# Mutating a minibinder against a LytTR-type domain protein

The target is an HTH LytTR-type domain-containing protein from a Lachnospiraceae bacterium, and the sequence used may represent just one domain. Its binding site consists mostly of β-strands, with adjoining loops.

Target sequence: MTVERDREMKIEDEMKRALLAYKSRIPSAPVQIMVPEGRNIYFFKAADILYLQGDYDNVKLIMRRGKEKVIRGRLDRIAELFEKHGFLRIQVSYLVNGRYILGMDKKQVVLKGNVTFKISPKYQKKVFEELKVFQKEAKKE

Starting 64-residue binder: MKNYTEKEAYEIGKDFLKFKGFKDFEIYEVKEDDEYYVVRAKDKKNRYEIQISDDGMIEFFKRD

The two are predicted to dock like this:
Amino acid sequence: MTVERDREMKIEDEMKRALLAYKSRIPSAPVQIMVPEGRNIYFFKAADILYLQGDYDNVKLIMRRGKEKVIRGRLDRIAELFEKHGFLRIQVSYLVNGRYILGMDKKQVVLKGNVTFKISPKYQKKVFEELKVFQKEAKKE
Amino acid sequence: MKNYTEKEAYEIGKDFLKFKGFKDFEIYEVKEDDEYYVVRAKDKKNRYEIQISDDGMIEFFKRD
């Protein structure tokens, strides 16, 4: 067993515990996220959304039960509305709902339905640090 | 399955429009769909649509 393998195993264990703490902090109470689109307003139940996918001026919401919704807007702006409700930015074009993360390590996340996404290098440090904050808060409880 | 009636959908839509600050509107249609009620209203300037889920929560507001 190498020192590098031992470090990787410790990091993976730390990520698992941080993920569990993070998910436990997501409110169980129903929450709707209000998303303006021009003169229209969508009210999305956070629990209905698996992830958001940005494509320049459009954002696609991949929802439970095979449903999809496309709204006009840039993911950078729309992400701000979701991030305070348990969503994590893992790529420039992807925002995932922490409620449905089955597992993760430093470089990838597995969502409900066993869909795997890489965590782009730009976001790896931020994601890890955000999970660590929740892990510290869970230990106080 | 919906936990409320067409009359309740009417009131939910009316209350929402008042909350948003609209005052002189007329609700002219309340339509039941498989997944939700649709409440349609109008005033002198705009037409409105409110989609209400089977649990009574508003899911979409449109203003033309």

Every structure and binding effect described here was computed, and none was measured.

The binder's fourth strand initially paired with the target's backbone at Ile41 and Phe43. Each round made two mutations in the baseline, the best design so far.

## Round 1: Glu59→Phe and Arg63→Glu

On the binder's fourth strand, Glu59 paired with target Phe43, and Arg63 lay against the like-charged target Arg39. Relative to the baseline, the mutations were predicted to disfavor complex formation and were dropped. No reliable binding arrangement emerged, despite the removal of a possible charge repulsion.

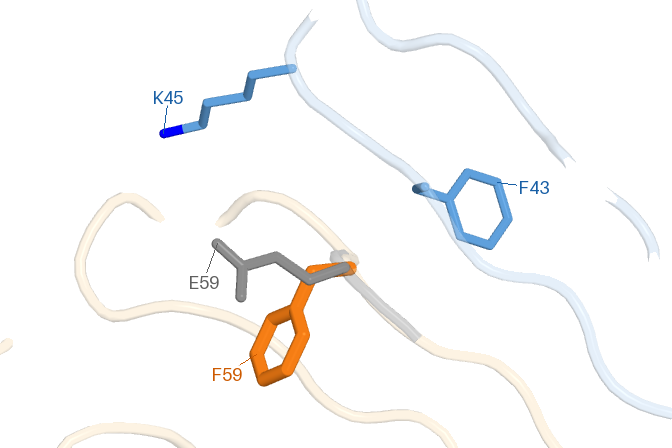
Glu59→Phe near target Phe43 and Lys45, with the old side chain gray, the new one orange and target residues blue. Here and below, any dashes link polar atoms that lie close in one sampled model; only those that persist from model to model count as bonds in the text.

## Round 2: Tyr37→Met and Met57→Tyr

Binder Tyr37, on the second strand, made no lasting target contact, while loop residue Met57 rested on target Gln32. Predicted association was favored, making this variant the baseline. Met37 stayed uninvolved, but Tyr57 touched both Gln32 and Lys45 of the target, suggesting that its broad ring helped.

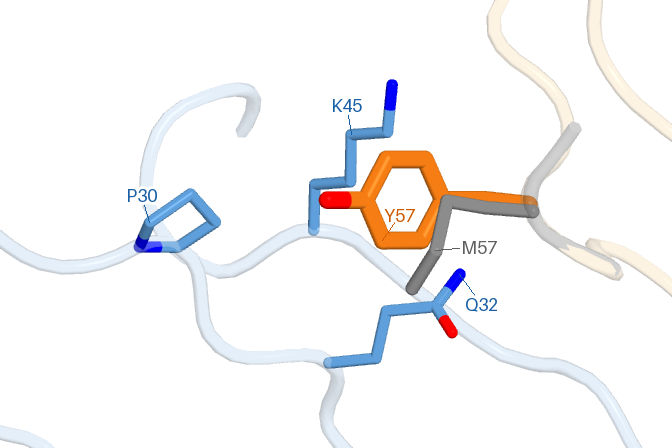
Met57→Tyr with target Pro30, Gln32 and Lys45.

## Round 3: Lys20→Gln and Phe61→Leu

Lys20, in the binder's first helix, grazed target Ile41, which binder Phe61 met through both backbone and side chain. The computed effect was unfavorable, and the baseline stood. The variant could not be placed confidently, leaving the cause unclear.

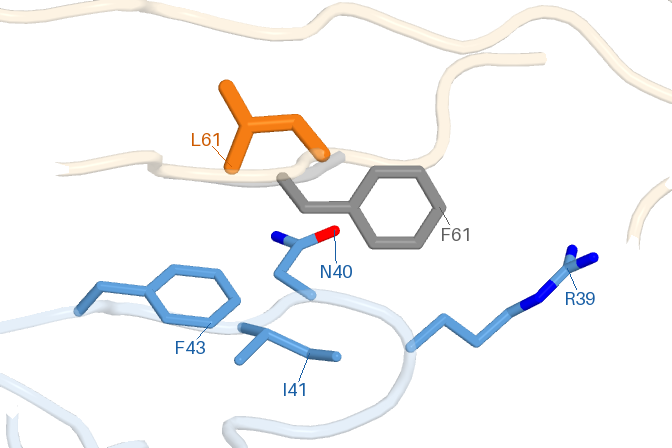
Phe61→Leu overlaid on the earlier pose, with target Arg39, Asn40, Ile41 and Phe43.

## Round 4: Asp55→Phe and Lys62→Leu

Binder loop residue Asp55 formed a salt bridge with target Lys45, and binder Lys62 leaned on target Asn40. Predicted binding was far weaker, so both mutations were discarded. No dependable complex formed in the model, possibly because phenylalanine cannot supply the charge pairing.

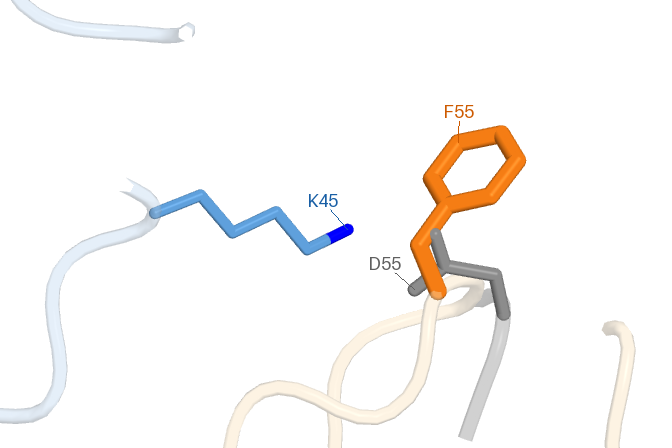
Asp55→Phe overlaid on the earlier pose, with target Lys45.

## Round 5: Phe60→Trp and Asp64→Val

Binder Phe60 lay across target Asn40 and Tyr42, while the binder's terminal Asp64 brushed target Arg39. The mutations seemed to strongly disfavor the modelled complex and were rejected. The binder's position became uncertain. Tryptophan may have been too bulky, or the lost acid may have mattered.

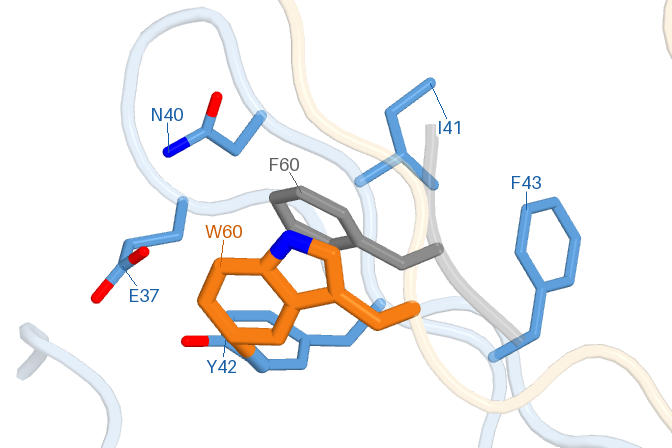
Phe60→Trp with target Glu37, Asn40, Ile41, Tyr42 and Phe43.

## Round 6: Ile58→Trp and Glu59→Ile

Binder loop residue Ile58 made a backbone hydrogen bond to target Gln32 and touched target Phe43, the backbone partner of binder Glu59. Predicted association was disfavored, and the baseline stayed. Ile59 kept the pairing, but Trp58 lost the hydrogen bond and only skimmed Phe43, suggesting a poor fit for its large ring.

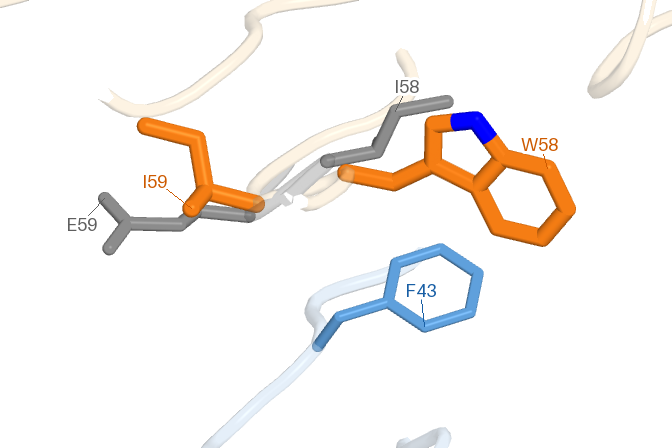
Ile58→Trp and Glu59→Ile with target Phe43.

## Round 7: Glu59→Gln and Phe61→Met

These binder residues supplied the strand pairing with target Phe43 and Ile41, respectively. The computed effect was very unfavorable, and neither mutation was kept. No trustworthy arrangement remained. Flexible methionine may have supported Ile41 poorly, though its effect was not isolated.

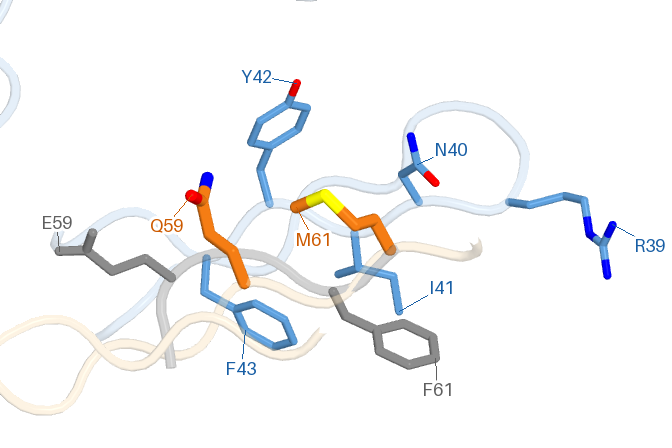
Glu59→Gln and Phe61→Met overlaid on the earlier pose, with target Arg39 through Phe43.

## Round 8: Asp55→Phe and Arg63→His

Binder Asp55 paired its charge with target Lys45, while binder Arg63 contacted target Arg39. Modelled binding was far weaker than for the baseline, which was retained. Placement was again unreliable with Phe55, adding to the suspicion that this loop needed its acid.

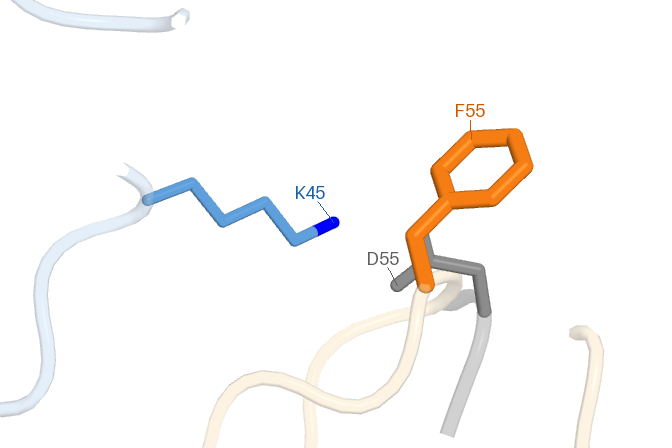
Asp55→Phe superimposed on the earlier pose, beside target Lys45.

## Round 9: Glu59→Lys and Asp64→Glu

Binder Glu59 bonded to the backbone of target Phe43, and binder Asp64 lightly touched target Arg39. The mutations were predicted to disfavor complex formation and were dropped. Both contacts survived, and binder Arg63 gained backbone hydrogen bonding to Arg39, so the contacts did not explain the decline.

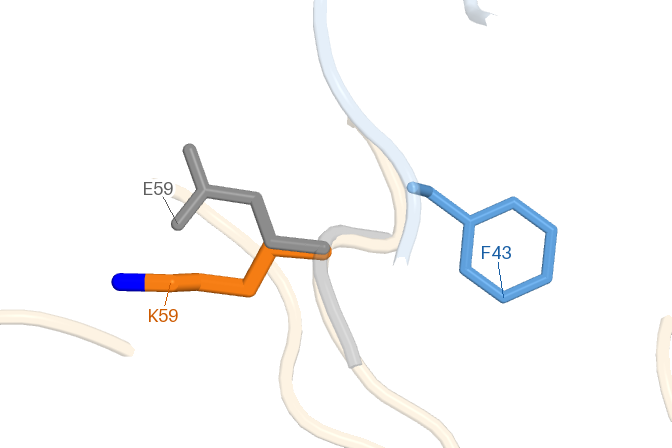
Glu59→Lys with target Phe43.

## Round 10: Ser53→Glu and Glu59→Lys

Binder loop residue Ser53 just reached target Lys45, while binder Glu59 paired with target Phe43. Predicted association was on par with the baseline, which stayed. Lys59 preserved the pairing, and Glu53 formed a salt bridge with Lys45, perhaps offsetting a cost of the added lysine.

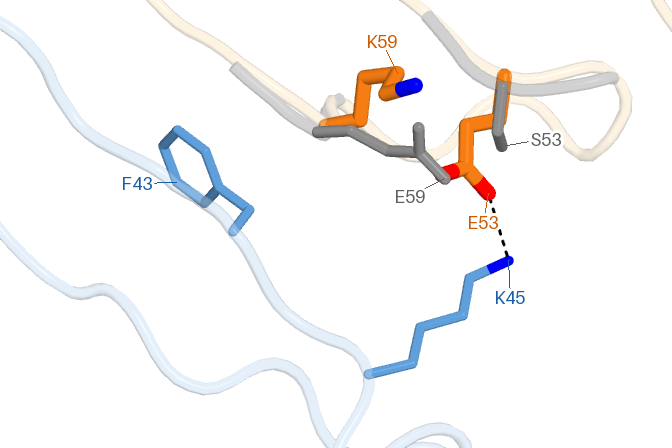
Ser53→Glu and Glu59→Lys with target Phe43 and Lys45.

## Round 11: Tyr57→Asp and Glu59→Phe

Binder Tyr57 covered target Gln32 and Lys45, near the backbone link between binder Glu59 and target Phe43. The computed effect was strongly unfavorable, and the pair was rejected. No convincing complex emerged. Losing the tyrosine ring may have hurt, although Phe59 had also appeared in an earlier setback.

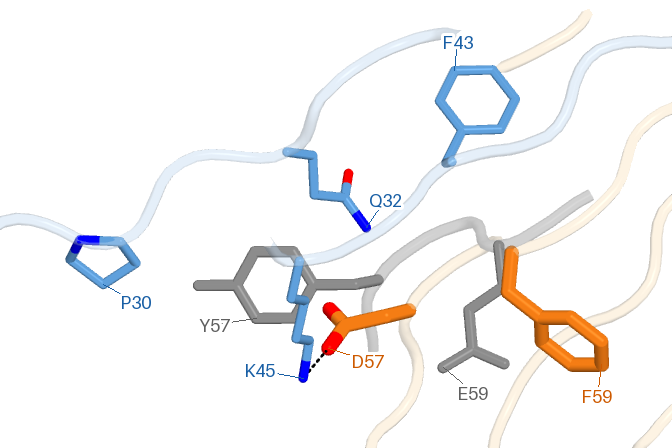
Tyr57→Asp and Glu59→Phe with target Pro30, Gln32, Phe43 and Lys45.

## Round 12: Ile58→Leu and Glu59→Pro

Binder Ile58 engaged target Gln32 and Phe43, and binder Glu59 bonded to the latter's backbone. Predicted binding was much weaker, leaving the baseline unchanged. The binder found no well-defined position, plausibly because proline lacks an amide hydrogen and disrupts strand pairing.

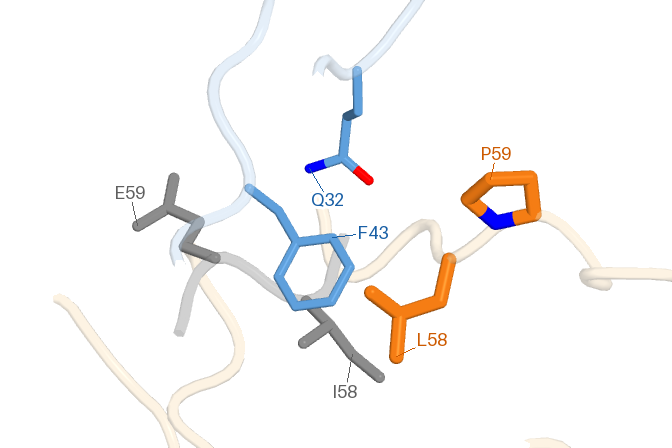
Ile58→Leu and Glu59→Pro overlaid on the earlier pose, with target Gln32 and Phe43.

## Round 13: Ser53→Asp and Glu59→Ile

Binder Ser53 still only grazed target Lys45, and binder Glu59 still paired with target Phe43. The mutations were predicted to favor complex formation, and both entered the baseline. Asp53 made a salt bridge with Lys45, while Ile59 kept the backbone bond. The charge pair and isoleucine's preference for strands may both have contributed.

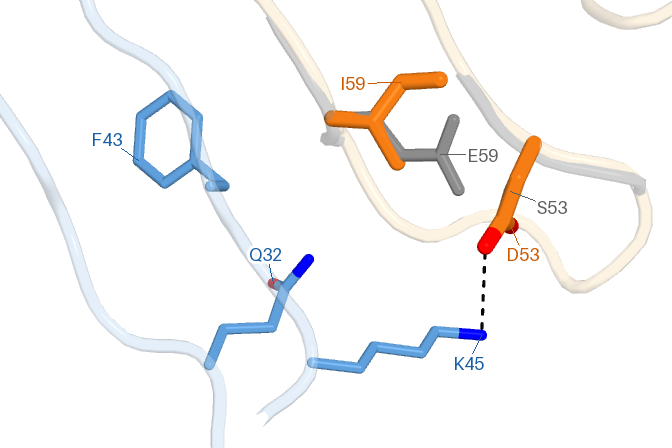
Ser53→Asp and Glu59→Ile with target Gln32, Phe43 and Lys45.

## Round 14: Phe16→Leu and Phe61→Leu

Phe16, in the binder's first helix, pressed against target Phe43, while binder Phe61 held target Ile41. Modelled association was favored, and both mutations were carried forward. The leucines preserved those contacts, binder Lys20 and Phe60 settled against Ile41, and binder Tyr57 reached target Pro30. Smaller side chains may have allowed a closer fit. Since Leu61 had been in round 3's losing pair, its value probably depended on its surroundings.

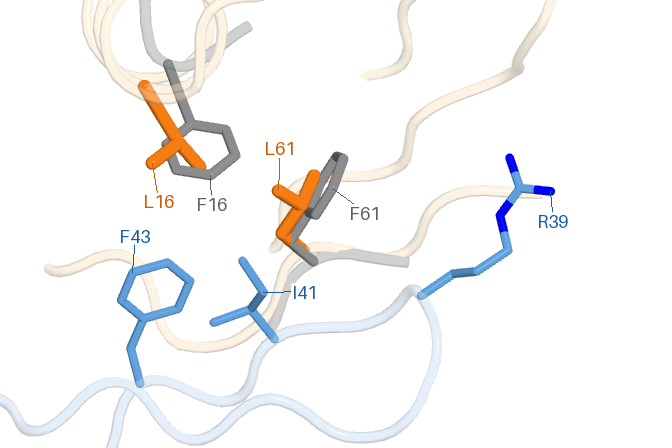
Phe16→Leu and Phe61→Leu with target Arg39, Ile41 and Phe43.

## Round 15: Lys20→Gln and Ile58→Val

Binder Lys20 now rested on target Ile41, and binder Ile58 contacted target Gln32 and Phe43. The computed effect was favorable, giving a new baseline. Val58 kept both contacts, while Gln20 brushed target Met34, Ile41 and Phe43. Binder Asp55 regained a salt bridge with target Lys45 that had lapsed, and binder Tyr57 left target Pro30. Compact valine may have let the loop adjust.

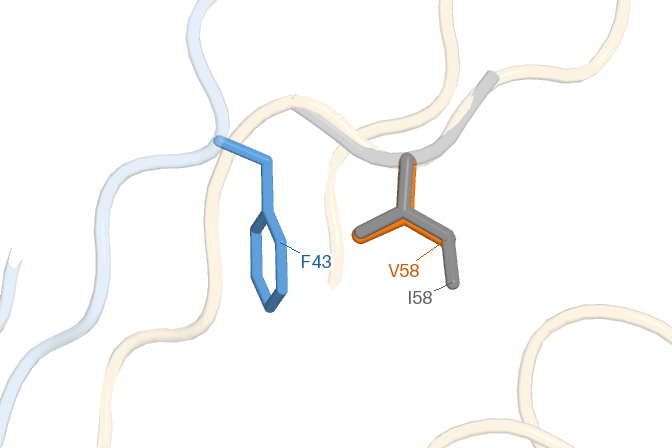
Ile58→Val with target Phe43.

## Round 16: Asn46→Lys and Val58→Met

Binder loop residue Asn46 hydrogen-bonded to target Arg39, while binder Val58 met target Gln32 and Phe43. Predicted binding was far weaker, and the pair was discarded. Met58 retained its contacts, but Lys46 disengaged, and binder Leu16, Phe60 and Lys62 lost their packing against target Phe43, Ile41 and Asn40, respectively. Repulsion from Arg39 or methionine's length could have loosened the interface.

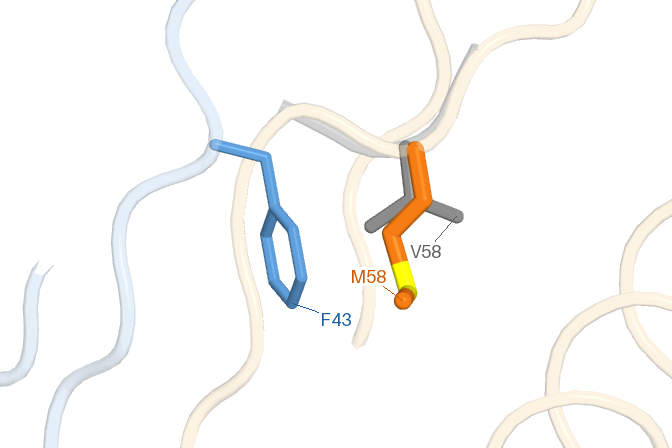
Val58→Met with target Phe43.

## Round 17: Tyr57→Glu and Leu61→Met

Binder Tyr57 lay against target Gln32 and Lys45, and binder Leu61 paired with and touched target Ile41. The mutations seemed to greatly disfavor the modelled complex and were dropped. Its geometry was uncertain, echoing earlier pairs with an acid at binder position 57 or methionine at 61.

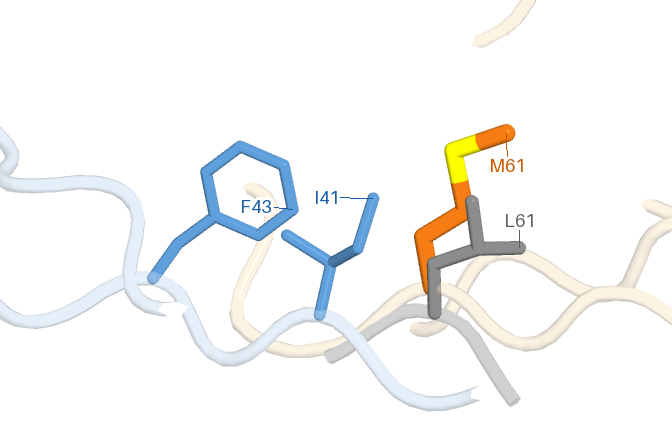
Leu61→Met with target Ile41 and Phe43.

## Round 18: Asn46→Asp and Phe60→Tyr

Binder Asn46 bonded to target Arg39, and binder Phe60 spanned target Asn40, Ile41 and Tyr42. Predicted association roughly matched the baseline, which was kept. Asp46 formed a salt bridge with Arg39, and Tyr60 added a hydrogen bond to Asn40. These bonds may only have repaid the cost of displacing water.

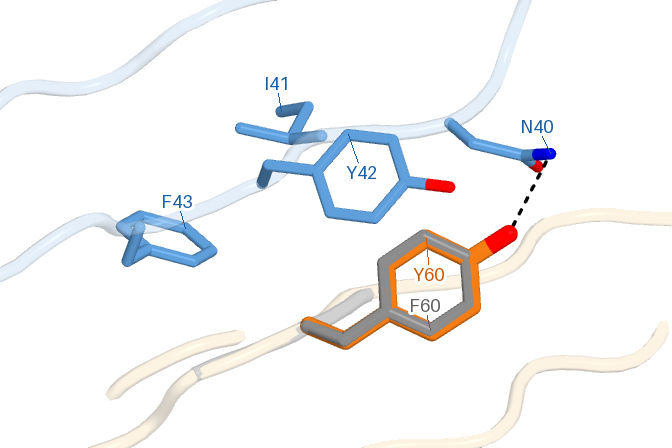
Phe60→Tyr with target Asn40, Ile41, Tyr42 and Phe43.

## Round 19: Tyr57→Pro and Asp64→Tyr

Binder Tyr57 contacted target Gln32 and Lys45, while binder Asp64 by now made a backbone hydrogen bond to target Arg39. The computed effect was highly unfavorable, and the baseline stood. No credible arrangement appeared. Proline may have distorted the loop while removing its ring contact, and losing the terminal acid could also have hurt.

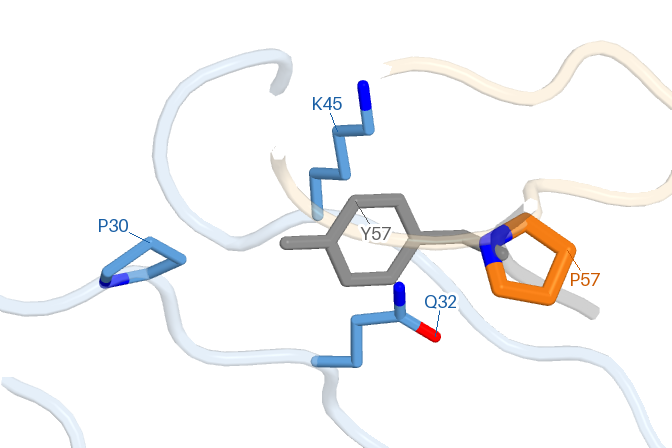
Tyr57→Pro with target Pro30, Gln32 and Lys45.

## The resulting design

The best design came from round 15 and was predicted to bind far better than the start, with a confidently modelled interface. It carried Phe16→Leu, Lys20→Gln, Tyr37→Met, Ser53→Asp, Met57→Tyr, Ile58→Val, Glu59→Ile and Phe61→Leu.

Final sequence: MKNYTEKEAYEIGKDLLKFQGFKDFEIYEVKEDDEYMVVRAKDKKNRYEIQIDDDGYVIFLKRD

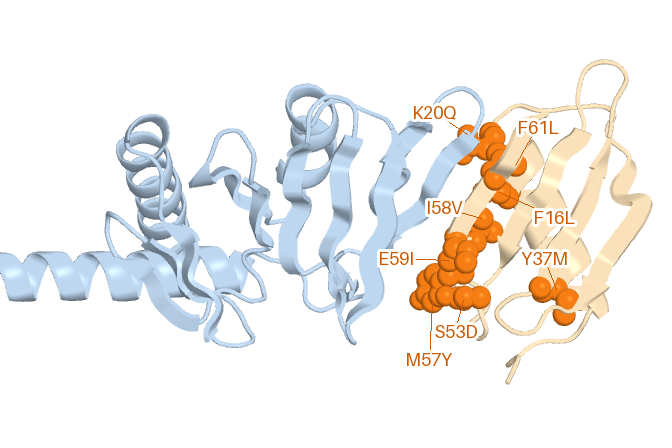
The final complex, with the target pale blue, the binder pale orange and side chains that differ from the start as orange spheres.

## What this target wants

The predictions favor a binder strand whose positions 59 and 61 pair with the backbone of target Phe43 and Ile41. They favor moderately sized hydrophobic side chains around that pairing, here binder Leu16, Val58, Ile59 and Leu61. Aromatic rings suit binder position 57, against target Gln32 and Lys45, and position 60, across target Asn40 to Tyr42.

At the edges, the preferred design offers acids at binder positions 53 and 55 to target Lys45, and hydrogen bonds from positions 46, 63 and 64 to target Arg39.

Because mutations came in pairs, individual warnings remain inferences. In the binder, the predictions argue against proline at 57 or 59, acids at 57, phenylalanine at 55 or 59, tryptophan at 58 or 60, methionine at 58 or 61, and lysine at 46.